# Designing a minibinder for proteasome lid subunit RPN8/RPN11

The target is the JAMM-motif proteasome lid subunit RPN8/RPN11 from Paenibacillus.

Target sequence: MESIAITHQASEQLLTICRAALPKEACGVLVGTAAAEGNPATVTHIHAITNIHEDPLRSFRFHPGEWISVYYGMQKNRQALVGFFHSHPTTSAVPSKRDALGFPASGRQNSYWIISMAGGSAPVVQPYRLDNHTFRPLVLMLA

Starting binder sequence: DPESDEDIERIVSMLEKMAEYRRAMKYKGSERGRVKYKELMRRLMRVIRSLGLDISARSLIKLIRLDVGEGEGDEEFSEDDEELIQEDEEAAAQ

All structures and binding outcomes here are computed predictions, not measurements.

## 1. What does asparagine in place of the binder's Ile8 do?

It is predicted to diminish binding, so the starting design remains the template for the next mutation. The swap makes a hydrophobic position in the first helix polar. Neither version can be placed reliably on the target, leaving no contacts to explain the result.

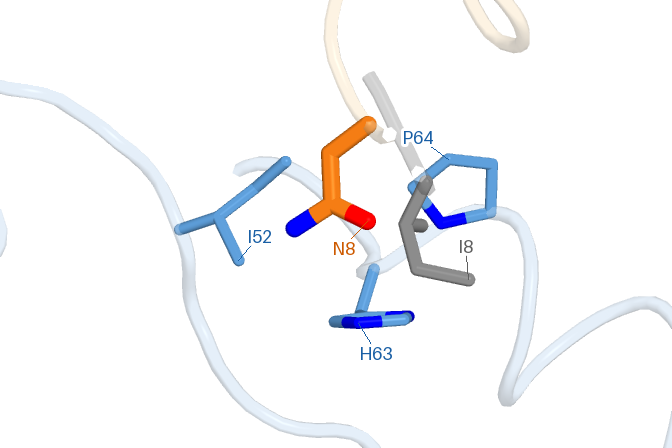
Asparagine (orange) in place of binder Ile8 (gray), with the old binder laid onto the new pose and target Ile52, His63 and Pro64 in blue. Here and below, any dashes link polar atoms that lie close in one sampled model; the description keeps to bonds found in a majority of the models.

## 2. How does the binder fare with lysine in place of Val12?

Lysine also diminishes predicted binding, and the template keeps valine. A compact, nonpolar side chain in the first helix becomes long and positively charged, but both modelled complexes are too uncertain to show why that matters.

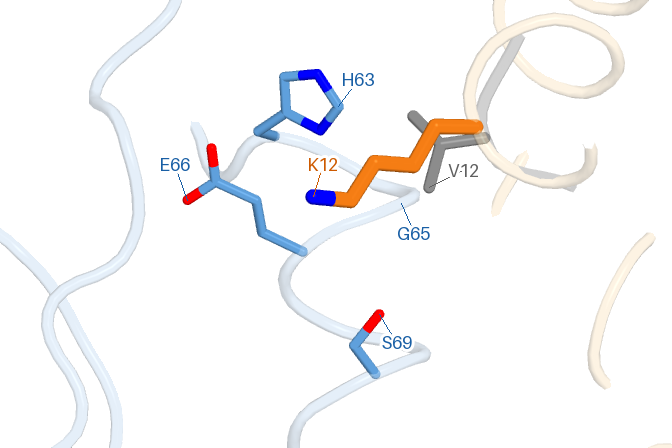
Lysine in place of binder Val12, with the old binder laid onto the new pose beside target His63, Gly65, Glu66 and Ser69.

## 3. What about serine in place of the binder's Ile8?

This mutation is predicted to diminish binding and is set aside. Again, neither binder has a trustworthy pose. Serine and asparagine are both smaller and more polar than isoleucine, which hints that this position needs hydrophobic bulk.

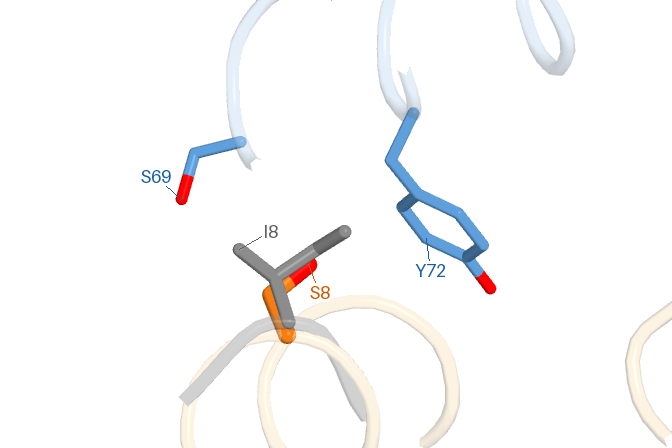
Serine in place of binder Ile8, with the old binder laid onto the new pose beside target Ser69 and Tyr72.

## 4. Does valine in place of the binder's Ile55 matter?

It is predicted to boost binding greatly, and this variant becomes the template. Where the starting design has no reliable placement, the binder now settles with Val55, a loop residue, against target Pro64 and Ile68. Valine keeps isoleucine's branched, nonpolar character with one carbon fewer, so it may simply fit this hydrophobic patch more comfortably.

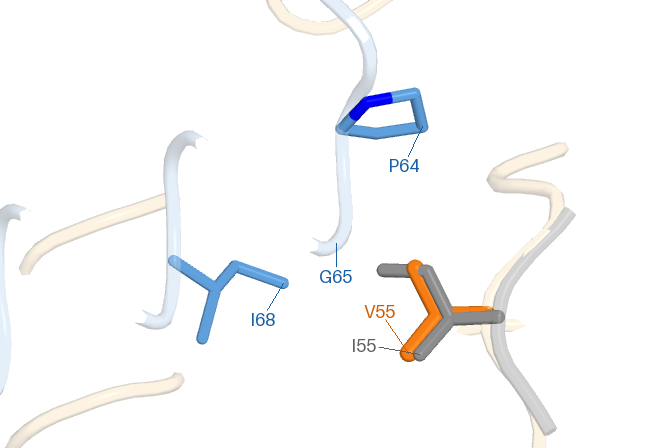
Valine in place of binder Ile55, with target Pro64, Gly65 and Ile68.

## 5. What happens with leucine in place of the binder's Ile8?

Predicted binding diminishes, so Ile8 stays. Both isomers rest against target Trp67, Ile68 and Tyr71, but other contacts shift. Binder Asp5 loses its backbone hydrogen bond to target Ala105, and binder Val55 trades target Ile68 for Gly65. Leucine branches farther from the backbone, and that shape may nudge the binder out of position.

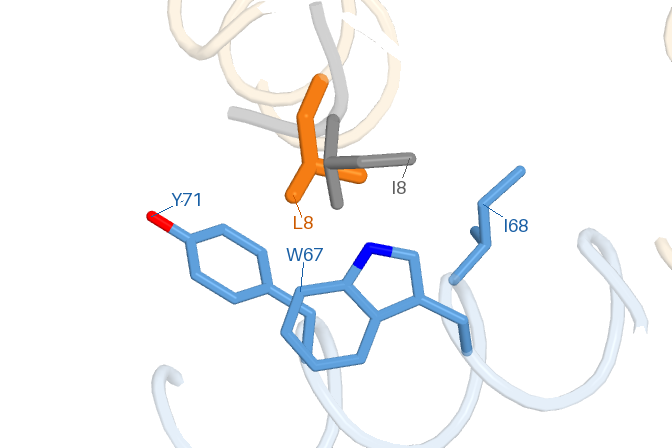
Leucine in place of binder Ile8, with target Trp67, Ile68 and Tyr71.

## 6. What comes of glutamate in place of the binder's Asp67?

The mutation is predicted to diminish binding sharply and is dropped. Asp67, in the third helix, lies against target Tyr72 and Lys76, forming a hydrogen bond with the tyrosine and a salt bridge with the lysine. Glutamate keeps the packing and the salt bridge but loses the hydrogen bond. Its extra carbon probably carries the carboxylate past the spot where it can serve both partners.

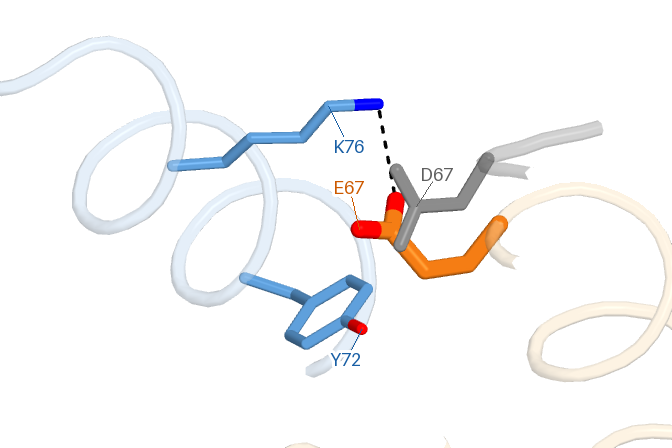
Glutamate in place of binder Asp67, with target Tyr72 and Lys76.

## 7. How does isoleucine in place of the binder's Leu15 compare?

Isoleucine is predicted to diminish binding, and the template retains leucine. Either side chain reaches from the first helix to target Tyr72, so the contacts do not explain the difference.

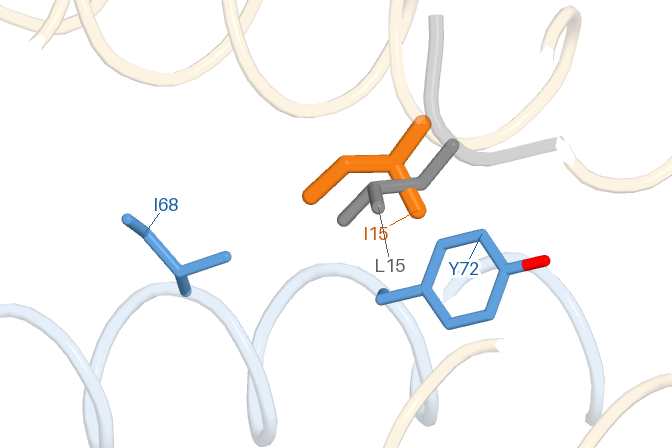
Isoleucine in place of binder Leu15, with target Ile68 and Tyr72.

## 8. What is the effect of histidine in place of the binder's Val12?

It greatly diminishes predicted binding and is not carried forward. In the template, Val12 nestles against the aromatic rings of target Tyr71 and Tyr72. With histidine, the binder no longer has a dependable pose. A larger, more polar side chain is probably hard to accommodate so close to those rings.

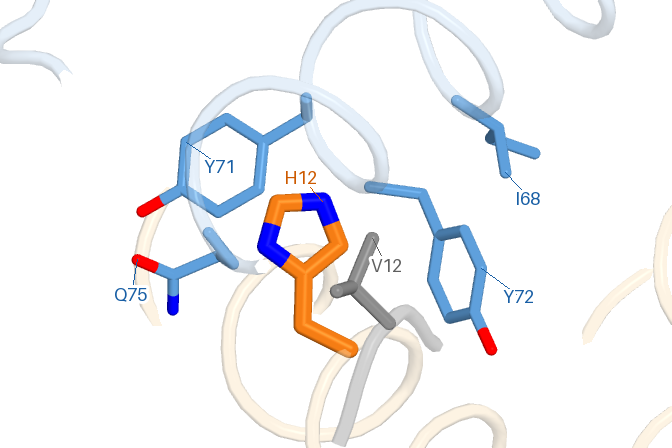
Histidine in place of binder Val12, laid onto the template's pose beside target Ile68, Tyr71, Tyr72 and Gln75.

## 9. What does glutamate in place of the binder's Ile11 do?

This too is predicted to diminish binding steeply, leaving the template as it is. Ile11 makes a hydrophobic contact from the first helix to target Ile68, whereas the variant's placement is uncertain. The likely cost is stripping water from a carboxylate beside a nonpolar residue that offers it no partner.

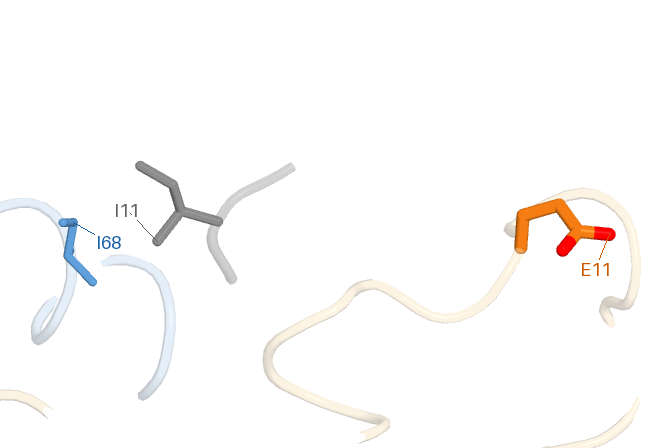
Glutamate in place of binder Ile11, laid onto the template's pose beside target Ile68.

## 10. How does the binder respond to leucine in place of Glu16?

A large boost in binding is predicted, and Leu16 joins the template. Glutamate at this first-helix position touches only target Tyr72. Leucine keeps that contact and extends to target Gln75 and Lys76. Those side chains have polar tips but hydrocarbon stems, which plausibly make a good surface for leucine.

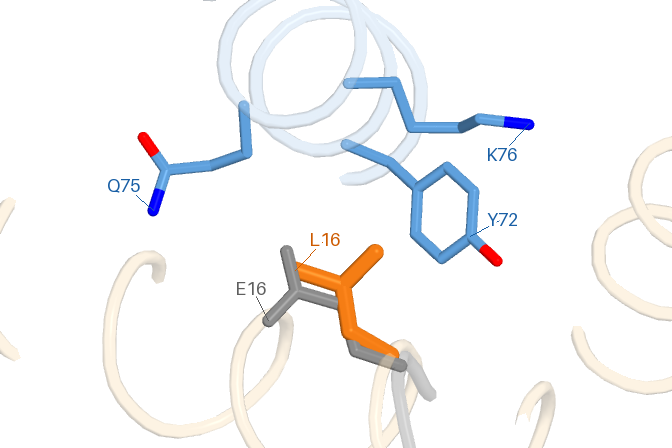
Leucine in place of binder Glu16, with target Tyr72, Gln75 and Lys76.

## 11. And valine in place of the binder's Leu16?

Valine is predicted to diminish binding, so leucine remains. The shorter side chain still meets target Tyr72 but gives up Gln75 and Lys76. Taken with the glutamate result, this suggests that the position benefits from both nonpolar character and reach.

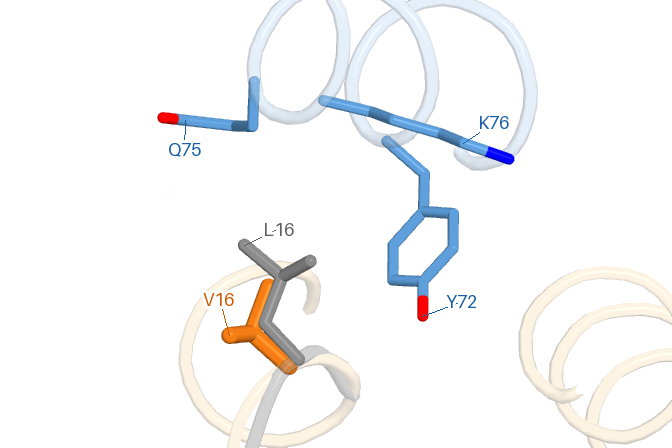
Valine in place of binder Leu16, with target Tyr72, Gln75 and Lys76.

## 12. What changes with methionine in place of the binder's Asp5?

Methionine is predicted to boost binding and enters the template. Aspartate, early in the first helix, touches target Ser106 and hydrogen-bonds to it and to Asn110. Methionine forfeits those bonds, keeps the backbone hydrogen bond to target Ala105, and tucks among target Trp67, Tyr71, Leu81, Pro104 and Ser106.

Filling this largely hydrophobic pocket with a flexible side chain probably outweighs the lost polar bonds. Elsewhere, binder Pro2 picks up target Gly102, while binder Ile8 loses touch with target Ile68.

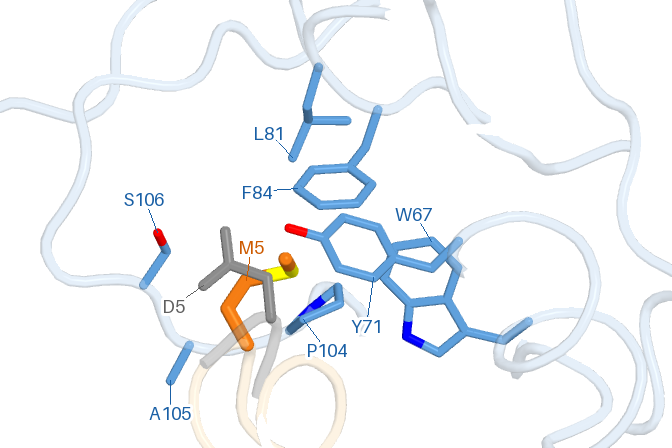
Methionine in place of binder Asp5, with target Trp67, Tyr71, Leu81, Phe84, Pro104, Ala105 and Ser106.

## 13. What about glutamate in place of the binder's Val12?

Predicted binding diminishes severely, and the template keeps valine. Val12 now contacts target Tyr71, Tyr72 and Gln75, while the glutamate variant cannot be positioned with any certainty. Lysine, histidine and glutamate are all both larger and more polar than valine, so size, polarity or both could be responsible.

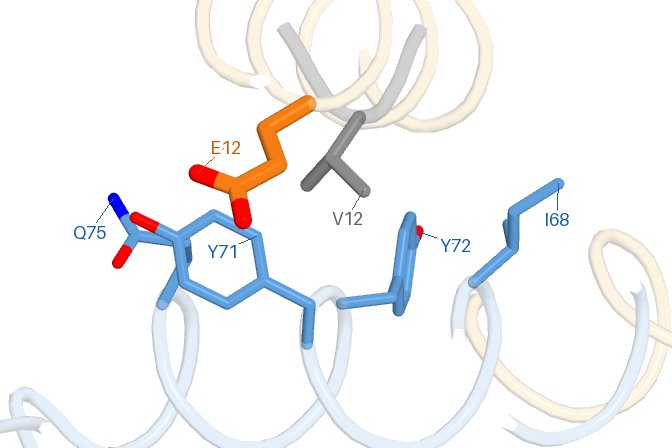
Glutamate in place of binder Val12, laid onto the template's pose beside target Ile68, Tyr71, Tyr72 and Gln75.

## 14. Does isoleucine in place of the binder's Glu3 make a difference?

Binding is predicted to stay about the same, and the mutation is not adopted. Glu3 sits in a loop and only grazes target Arg61, Pro104 and Ala105. Isoleucine leans on target Pro64, and binder Ile8 regains target Ile68. These gains bring no clear benefit, perhaps because the end of the chain is flexible.

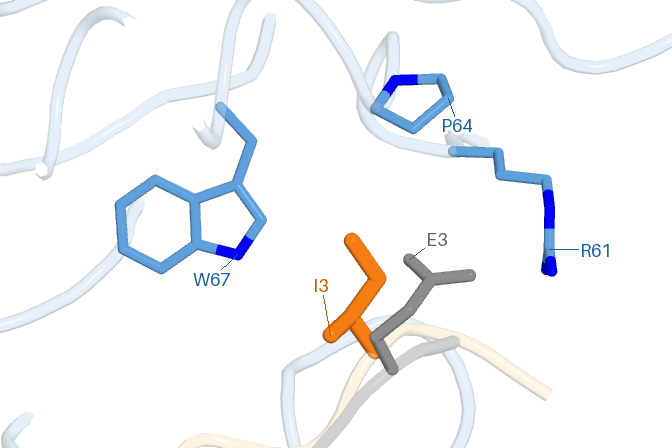
Isoleucine in place of binder Glu3, with target Arg61, Pro64 and Trp67.

## 15. What follows from leucine in place of the binder's Asp54?

Predicted binding is essentially unchanged, so Asp54 stays. Either residue merely brushes target Pro64 from its loop. The position seems too peripheral for the switch from charged to hydrophobic to count.

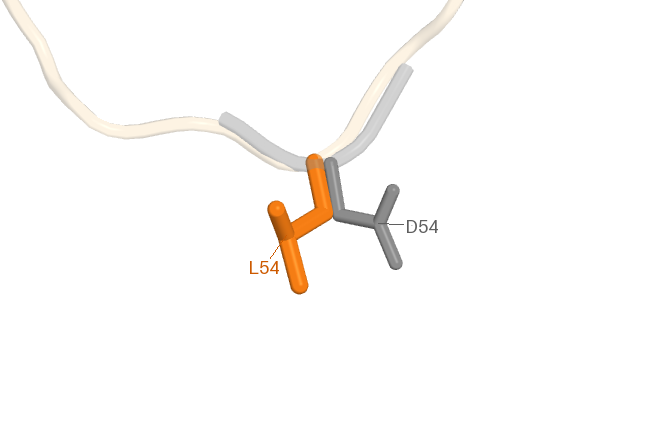
Leucine in place of binder Asp54, with no target residue near enough to be drawn.

## 16. How does tyrosine in place of the binder's Val55 fare?

Tyrosine is predicted to diminish binding, and the template keeps valine. It retains target Ile68, swaps Pro64 for Gly65, and adds a hydrogen bond to target Ser69. That bond apparently fails to make up for the altered packing. Since isoleucine also trails valine, the site seems to prefer a compact side chain.

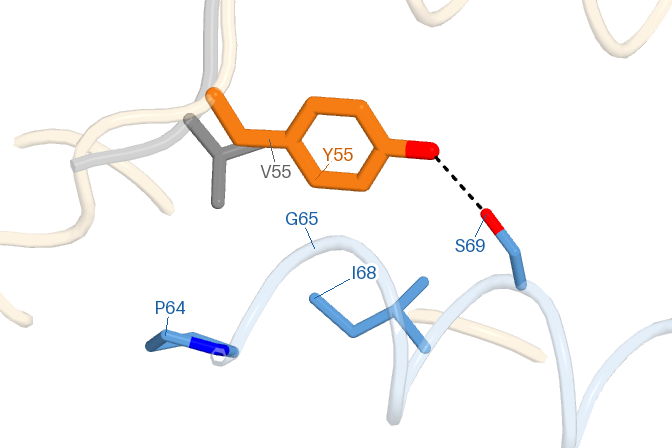
Tyrosine in place of binder Val55, with target Pro64, Gly65, Ile68 and Ser69.

## 17. What does phenylalanine in place of the binder's Leu63 do?

The mutation diminishes predicted binding and is left out. Both residues meet target Ser69 and Tyr72 from the third helix, but with phenylalanine, binder Val55 loses its contact with target Ile68. The bulkier ring may push the nearby loop off its seat.

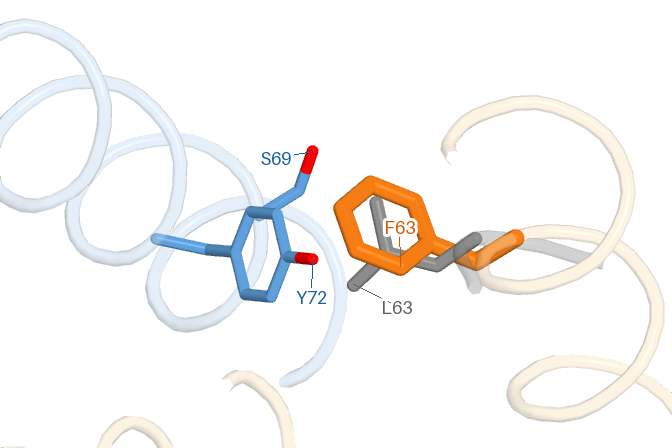
Phenylalanine in place of binder Leu63, with target Ser69 and Tyr72.

## What does this target want from a binder?

The best design is the template from trial 12, with methionine in place of Asp5, leucine in place of Glu16 and valine in place of Ile55. Together, these mutations are predicted to boost binding greatly over the start.

Final binder sequence: DPESMEDIERIVSMLLKMAEYRRAMKYKGSERGRVKYKELMRRLMRVIRSLGLDVSARSLIKLIRLDVGEGEGDEEFSEDDEELIQEDEEAAAQ

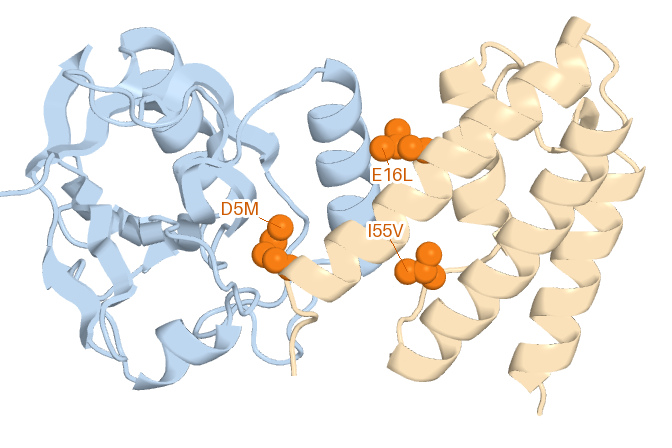
The final complex, with the target pale blue, the binder pale orange and the mutated side chains Met5, Leu16 and Val55 as orange spheres.

The predictions favor a closely fitted hydrophobic face against the target helix that bears Trp67, Ile68, Tyr71 and Tyr72. On the binder's first helix, that means isoleucine at positions 8 and 11, a small nonpolar valine at 12, and leucine at 15 and 16. Leu16 touches only target Tyr72 in the final model, so its wider contacts in trial 10 may not fully explain its benefit. Position 5 favors a long, flexible, nonpolar side chain near target Trp67 and Leu81, with its backbone bonded to target Ala105.

Elsewhere on the binder, the models prefer compact Val55 against target Pro64 and Ile68, and Leu63 against target Ser69 and Tyr72. The short, acidic binder Asp67 supplies a polar anchor to target Tyr72 and Lys76. Binder Arg23 puts a like charge near that lysine, a possible liability that no trial tests.

The predictions argue against polar or charged residues at binder positions 8, 11 and 12, extra bulk at 55 and 63, and a longer acid at 67. Even exchanging leucine and isoleucine at 8 or 15 carries a cost. Added hydrophobicity at the peripheral positions 3 and 54 makes little difference: it is expected to help where the target offers a surface that fits it.